# Minibinder design review: Pseudomonas terminase

The target is a terminase from Pseudomonas.

Target sequence: MKILCTIGGYGSNGADAVTIAAHRTPDGTLAIVKQTEKCILERQEGMALVTNLKLPAYDSLFKEEHLSDAIRSYREMVGQDRLTFSERAMRYKPRIETDGIDEKGQQYRLDPNIDNAQMAILAIVHFVDRQFAITSSASMADRVAKLYAIMSI

Starting binder: DKPNKLLTKSKSKTFKDKDGKTHDLKVTLSRKGNGPFSATVTLDGKTVTATPLQSDDDTAVLSATKDGIYFEILQEEFDDKLHGKVFIYPAPNN

Modelled complex:
Amino acid sequence: MKILCTIGGYGSNGADAVTIAAHRTPDGTLAIVKQTEKCILERQEGMALVTNLKLPAYDSLFKEEHLSDAIRSYREMVGQDRLTFSERAMRYKPRIETDGIDEKGQQYRLDPNIDNAQMAILAIVHFVDRQFAITSSASMADRVAKLYAIMSI
Amino acid sequence: DKPNKLLTKSKSKTFKDKDGKTHDLKVTLSRKGNGPFSATVTLDGKTVTATPLQSDDDTAVLSATKDGIYFEILQEEFDDKLHGKVFIYPAPNN
């Protein structure tokens, strides 16, 4: 089975942008792997590209209006044990703060020092969480059992 | 480049399946030089070799199934060491 590599690209422009590579397992678990050595802002075969930059081609455009949903998805995936980080990617964990409370939840905001790599991760999470929701609502939910454990080596 | 250096790393863990049965797991990662990433899974004393799914120059994903348990192994090489994350869940029966 072929597993798509997801690239998140974020920046104010192409020269400022960074790209993060992530892996998605069949059950919708997401592993943030690394910042790519070279910035990858061109759609390539076998890779999904999600970015805030309006490029000639991408699989998803990440906009400011998506940010609240991306933060919610991030926290849900963490709470559901569906998001993990490679050791070398730990320093890019998005810094998210709780600010205010509604009836069931919390309003979230970003640390004002959040960087392009952290924003790229939020873009990836938003994209993958929507992809997993579509898959699980179609036919895969009954076939994909709950994760037993994750072991780090 | 020292192209024939063998890197290897192993870790053991216990985990419980959905029925509460405790399993003994050992995963061994290996790579020679810039060659293919390899891994073995030893589950309750029985060893299988993981199958590569995809890779690039410093990262690979491999999988194995043994006794109704599916293992997906994200493997990386950096800082002159191997690193891994092993995702463990029931194998689907299809």

All structures and binding outcomes here are predictions, with no measurements behind them.

## Mutant 1

Binder Ser12 changes to Thr and Leu74 to Phe; the former grazes target Met151, and the latter rests on target Val33. Computed binding goes down sharply from the starting design, which remains the incumbent. Both keep their partners, but binder Thr59 loses its hydrogen bond to target Arg88, perhaps because the larger ring displaces its neighbors.

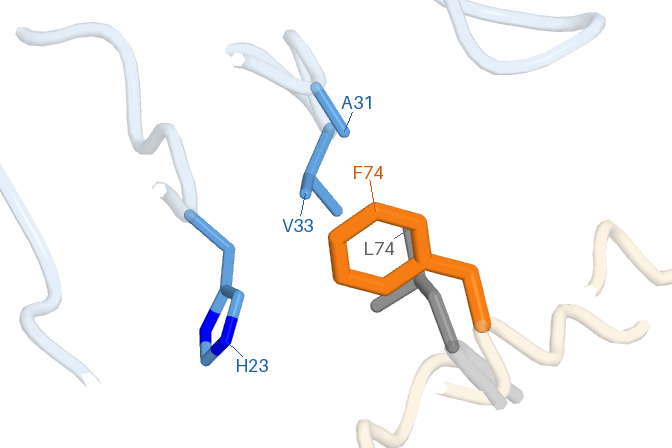
Leu74 to Phe near target His23, Ala31 and Val33, with the old side chain gray, the new orange and target residues blue. Each close-up shows one of several predicted models, with close polar atoms joined by dashes; the text goes by what most predictions agree on, which may be fewer bonds.

## Mutant 2

The changes are Leu29 to Phe, Asp58 to Arg, Thr59 to Glu and Phe87 to Leu. Leu29 touches target Ile153, Asp58 and Thr59 engage target Arg88, and Phe87 covers target Thr25, Thr29, Thr84 and Ile150. The mutant is predicted to bind far worse. Arg58 replaces a salt bridge with a like-charge pairing and Leu87 scarcely reaches the target; either could contribute.

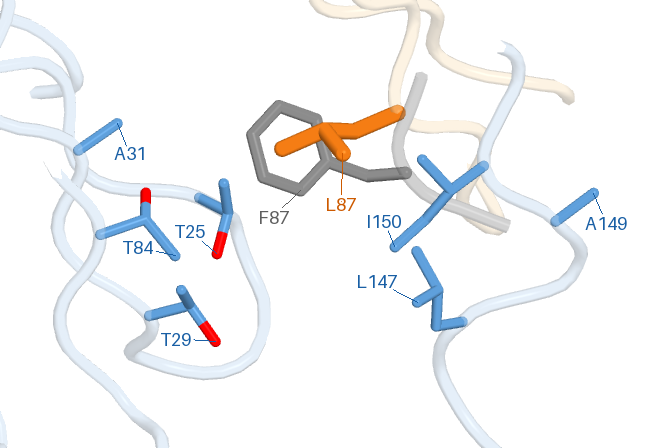
Phe87 to Leu near target Thr25, Thr29 and Ile150.

## Mutant 3

This mutant combines Asp17 to Ile, Glu72 to Trp, Glu76 to Tyr and Tyr89 to Ile. The originals contact target Tyr148, His23, Arg88 and Leu147, respectively. Predicted affinity decreases greatly. The new aromatics find packing partners, but the hydrogen bond to His23 and salt bridge to Arg88 disappear, suggesting that bulk cannot replace them.

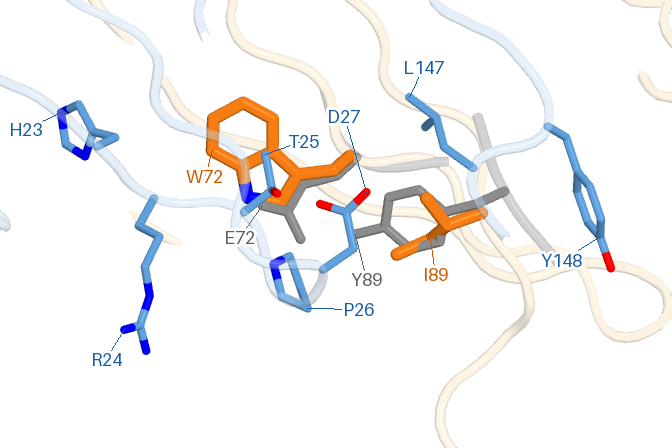
Tyr89 to Ile and Glu72 to Trp near target His23, Pro26 and Leu147.

## Mutant 4

Val27 to Phe, Phe78 to Pro, Phe87 to Trp and Ile88 to Leu come together. Phe78 lies against target Glu87 and Arg88, while the others meet the target's C-terminal strand. The calculation strongly disfavors the mutant and finds no reliable binding arrangement. Proline may disrupt its strand, though no contacts are available to check this.

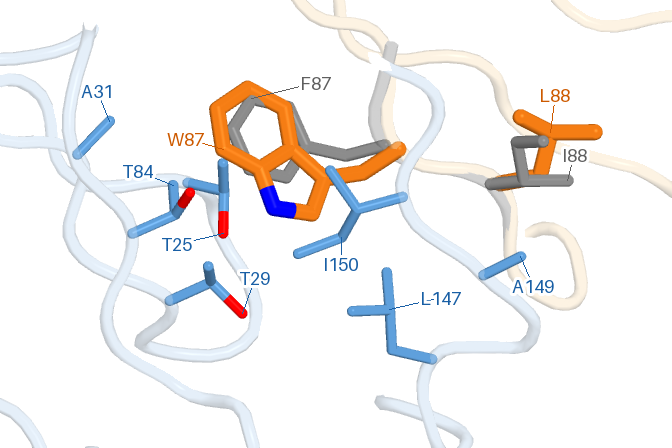
Phe87 to Trp and Ile88 to Leu, overlaid on the incumbent's pose near target Thr25, Ala149 and Ile150.

## Mutant 5

The changes are Lys13 to Ala, Ala39 to Ile, Phe78 to Glu and Pro90 to Met. Ala39 has no steady partner; the others touch target Met151, Arg88 and Tyr148, respectively. The mutant underperforms badly in silico. Its placement is too uncertain to reveal why.

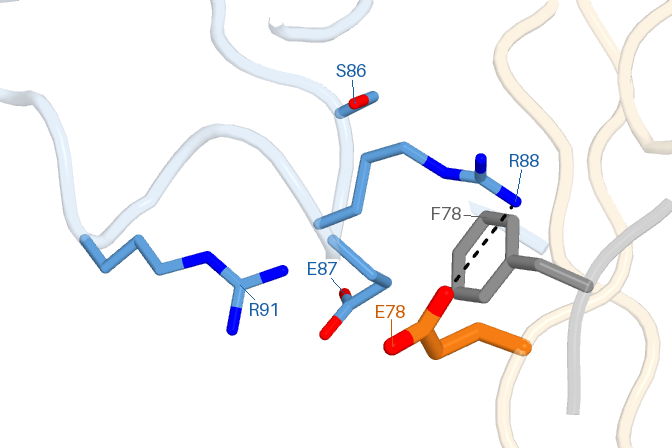
Phe78 to Glu near target Glu87 and Arg88.

## Mutant 6

Gln54 to Met, Asp56 to Trp, Glu72 to Asp and Lys85 to Phe are combined. The originals contact target Ile3, Lys34, His23 and Ser152, respectively. Predicted affinity increases, and all four changes enter the incumbent.

Met54 settles among target Leu4, Cys5, Gln44, Gly46 and Met47, while Trp56 covers target Cys5 and Ala21. Asp72 keeps the His23 hydrogen bond, and binder Phe85 meets target Phe85, Ser86 and Ser152. Burying more nonpolar surface plausibly outweighs the lost salt bridges to Lys34.

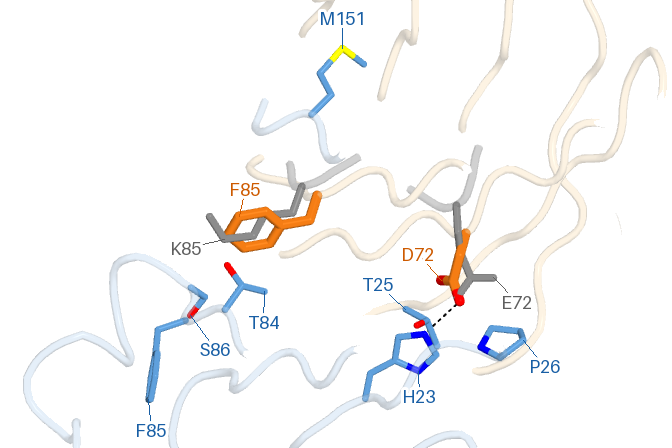
Lys85 to Phe and Glu72 to Asp near target His23, Thr25, Phe85 and Ser86.

## Mutant 7

Phe87 changes to Thr and Pro92 to Gly. Phe87 lies across target Thr25, Thr29, Ala31 and Ile150; Pro92 sits in a loop without steady target contact. This mutant is predicted to bind better and becomes the incumbent. Thr87 hydrogen-bonds to target Asp27, and binder Asp57 gains a salt bridge to target Lys34. These polar contacts may help, as may glycine's flexibility.

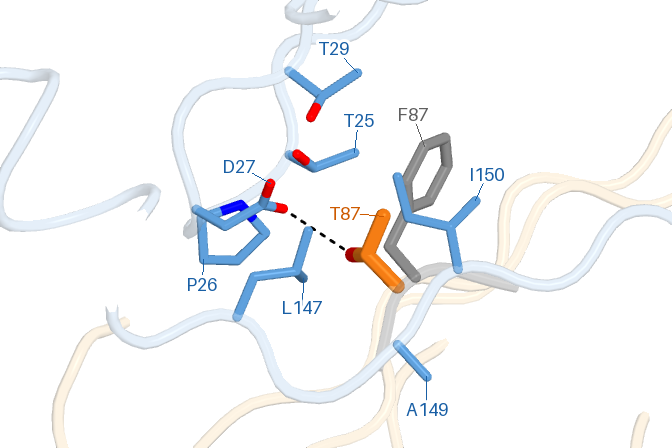
Phe87 to Thr near target Thr25 and Asp27.

## Mutant 8

The changes are Asp72 to Glu, Leu74 to Ile, Phe78 to Glu and Thr87 to Phe. The first two touch target His23, Phe78 meets target Glu87 and Arg88, and Thr87 bonds to target Asp27. Computed binding goes down steeply, although Glu78 pairs with Arg88. Losing the Asp27 hydrogen bond and binder Asp57's salt bridge may contribute.

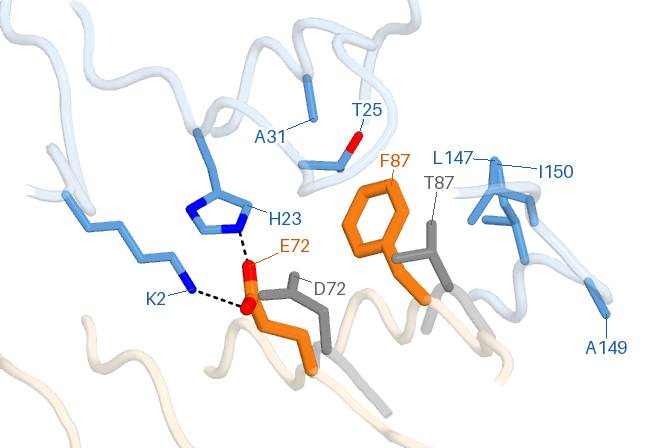
Thr87 to Phe and Asp72 to Glu near target His23, Thr25 and Ile150.

## Mutant 9

Asp57 to His and Glu76 to Tyr replace acids paired with target Lys34 and Arg88, respectively. The mutant is heavily disfavored by the calculation. His57 has no steady partner and Tyr76 merely leans on Arg88. The lost charge pairs are a likely cause, even though binder Asp58 picks up Lys34.

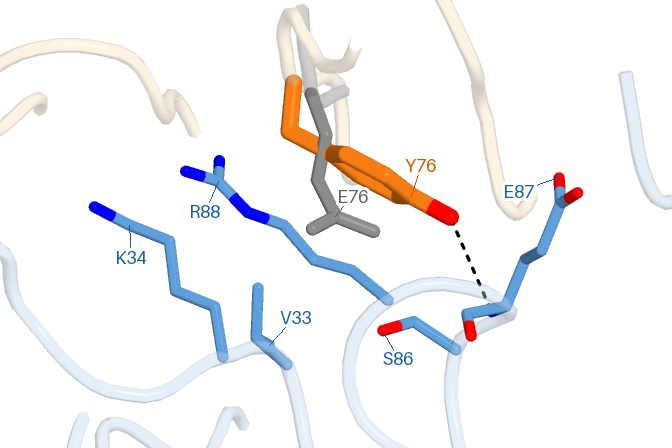
Glu76 to Tyr near target Val33, Ser86 and Arg88.

## Mutant 10

Met54 to Phe accompanies Tyr70 to Glu, Phe78 to Glu and Pro90 to Gln. Met54 sits by target Leu4 and Met47, Tyr70 brushes target Pro26, and the others touch target Arg88 and Tyr148, respectively. Predicted affinity decreases markedly despite new salt bridges to target Lys2 and Arg88. Phe54 reaches only target Cys5 and Gly46, so a rigid ring may fit less well than methionine.

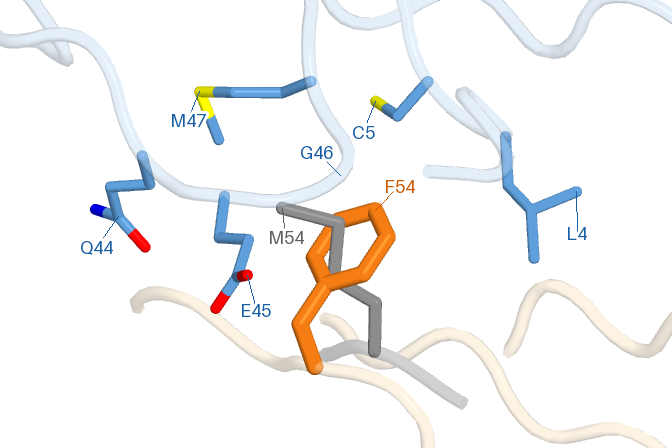
Met54 to Phe near target Leu4, Cys5, Gly46 and Met47.

## Mutant 11

Lys13 to Leu, Leu29 to Trp, Phe85 to Asn and Pro90 to Met alter residues touching target Met151, Ile153, Ile150 and Tyr148, respectively. The mutant is predicted to bind much worse. No dependable complex emerges, so disturbed packing along this target strand is only a guess.

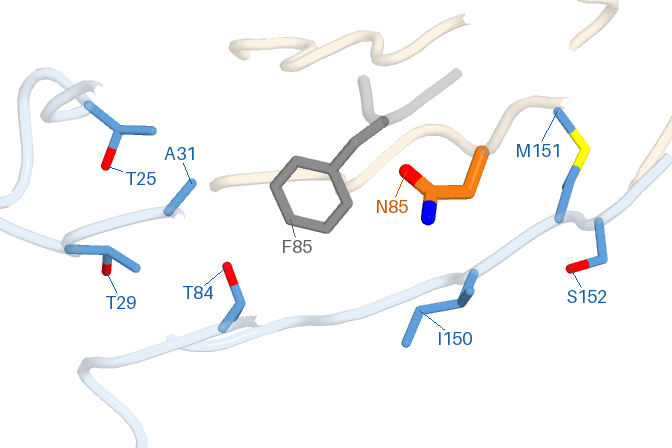
Phe85 to Asn near target Thr29, Thr84 and Ile150.

## Mutant 12

The changes are Leu29 to Gln, Leu53 to Ile, Asp57 to Pro and Phe78 to Tyr. The originals contact target Ile153, Leu4, Lys34 and Arg88, respectively. In silico, the mutant underperforms by a wide margin. Gln29 and Tyr78 keep those partners, whereas Ile53 and Pro57 disengage, making them the likelier causes.

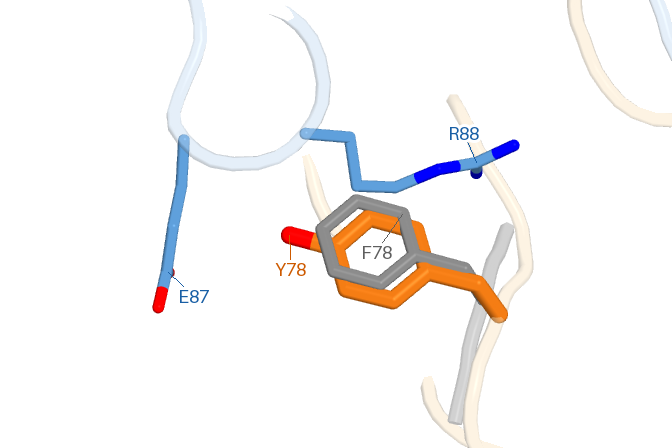
Phe78 to Tyr beside target Glu87 and Arg88.

## Mutant 13

Trp56 to Asp and Phe85 to Lys restore two starting residues. Trp56 covers target Cys5 and Ala21; binder Phe85 now touches target Thr29, Thr84 and Ile150. Computed binding goes far down. Asp56 meets target Lys34, Lys85 retains only Ile150, and binder Met54 loses much of its packing. At least one aromatic appears important, with Trp56 possibly bracing Met54.

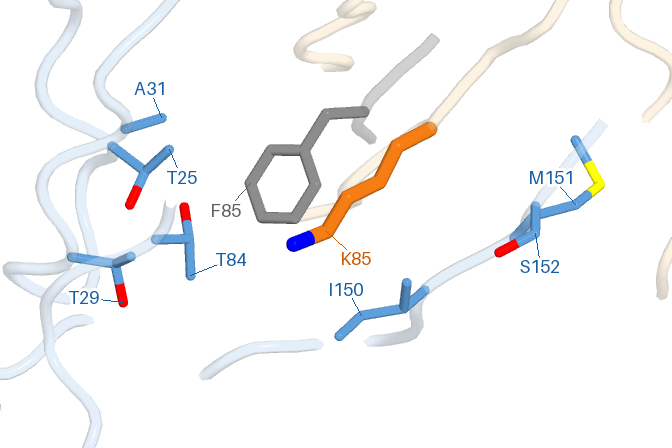
Phe85 to Lys near target Thr29, Thr84 and Ile150.

## Mutant 14

This mutant combines Asp17 to Glu, Val61 to Tyr, Ile69 to Arg and Leu82 to Arg. Asp17 and Ile69 touch target Tyr148, Val61 meets target His23, and Leu82 skims target Ile153. The calculation strongly disfavors it and leaves its position unresolved. Added charge or bulk at nonpolar sites could be responsible.

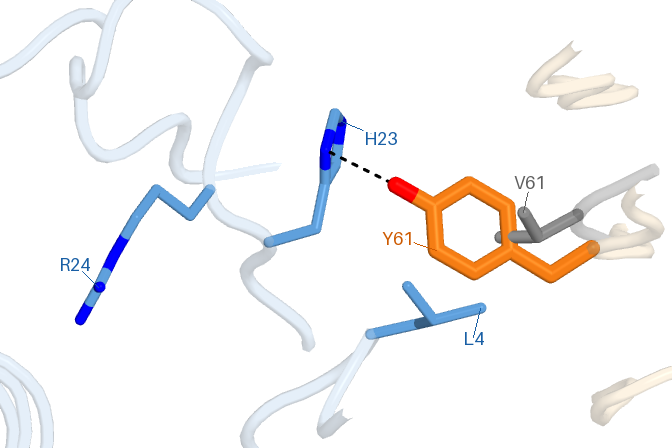
Val61 to Tyr near target Leu4, His23 and Arg24.

## Mutant 15

The changes are Lys11 to Arg, Leu25 to Phe, Asp57 to Leu and Tyr89 to Val. The first two touch target Met151, Asp57 pairs with target Lys34, and Tyr89 meets target Pro26 and Leu147. Predicted affinity decreases sharply, with no trustworthy docking. Leucine cannot form the salt bridge, but the cause remains uncertain.

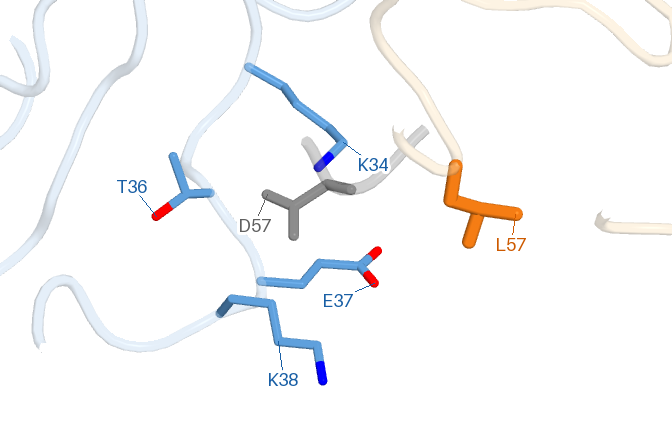
Asp57 to Leu, overlaid on the incumbent's pose near target Lys34 and Glu37.

## Mutant 16

Leu25, on target Met151, changes to Ile, and Phe78, against target Glu87 and Arg88, to Tyr. Computed binding is essentially unchanged, so the incumbent stays. Ile25 keeps Met151, while Tyr78 keeps Arg88 and hydrogen-bonds to Glu87. Both seem tolerated, suggesting that mutant 12 suffers from its other changes.

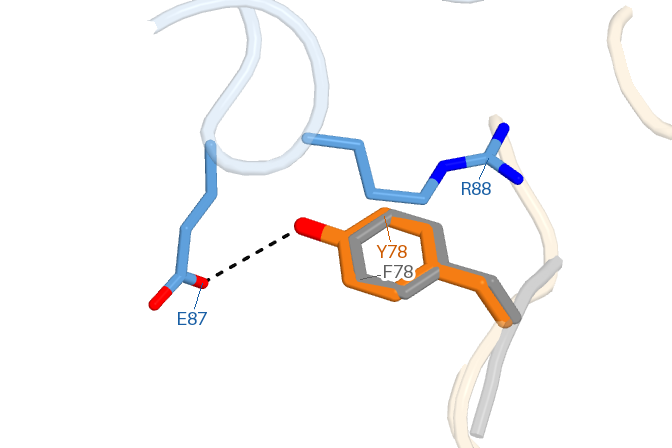
Phe78 to Tyr with target Glu87 and Arg88.

## Mutant 17

Trp56 changes to Met and Glu76 to Asp. Trp56 rests on target Cys5 and Ala21, and Glu76 bonds to target Ser86 and Arg88. The mutant is predicted to bind far worse. Met56 leaves Cys5, binder Met54 loses packing as in mutant 13, and Asp76 hardly reaches its partners. Either smaller side chain may be too short for its site.

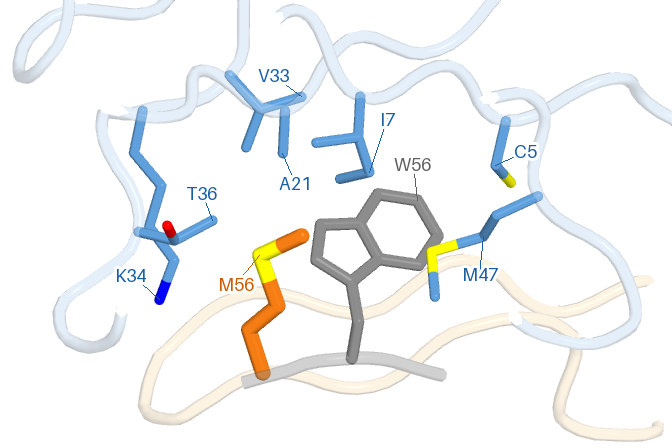
Trp56 to Met near target Cys5, Ala21, Lys34 and Thr36.

## What the target wants

The best design is mutant 7, predicted to bind far better than the start. It carries Gln54 to Met, Asp56 to Trp, Glu72 to Asp, Lys85 to Phe, Phe87 to Thr and Pro92 to Gly.

Final binder: DKPNKLLTKSKSKTFKDKDGKTHDLKVTLSRKGNGPFSATVTLDGKTVTATPLMSWDDTAVLSATKDGIYFDILQEEFDDKLHGFVTIYPAGNN

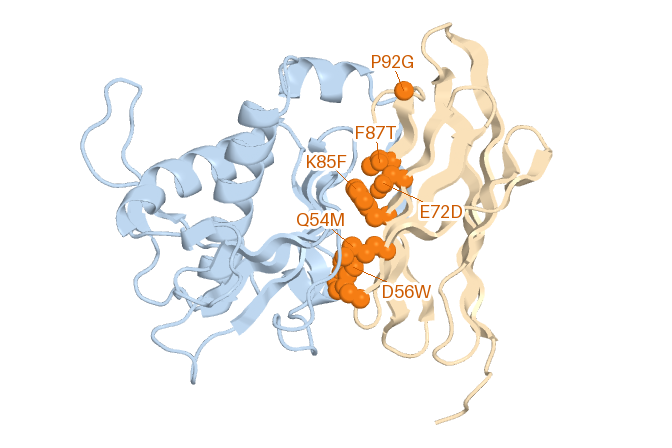
The final complex, with the target pale blue, the binder pale orange and changed side chains as orange spheres.

The predictions favor a binder strand whose Gly84, Val86 and Ile88 form backbone hydrogen bonds along target residues 148–153, with nonpolar side chains around target Met151 and Ile153. They also favor flexible Met54 and broad Trp56 around target Cys5, and an aromatic at binder position 85. Position 78 accepts Phe or Tyr against target Arg88.

The favored polar contacts are binder Asp57 with target Lys34, Asp72 with target His23, Glu76 with target Ser86 and Arg88, and Thr87 with target Asp27. Because every mutant combines changes, each individual preference is an inference.

The calculations argue against combinations that shrink Trp56, put a ring at 54, shorten Glu76, or remove the acids at 57 and 76. New salt bridges elsewhere do not rescue predicted binding in mutants that lose these contacts.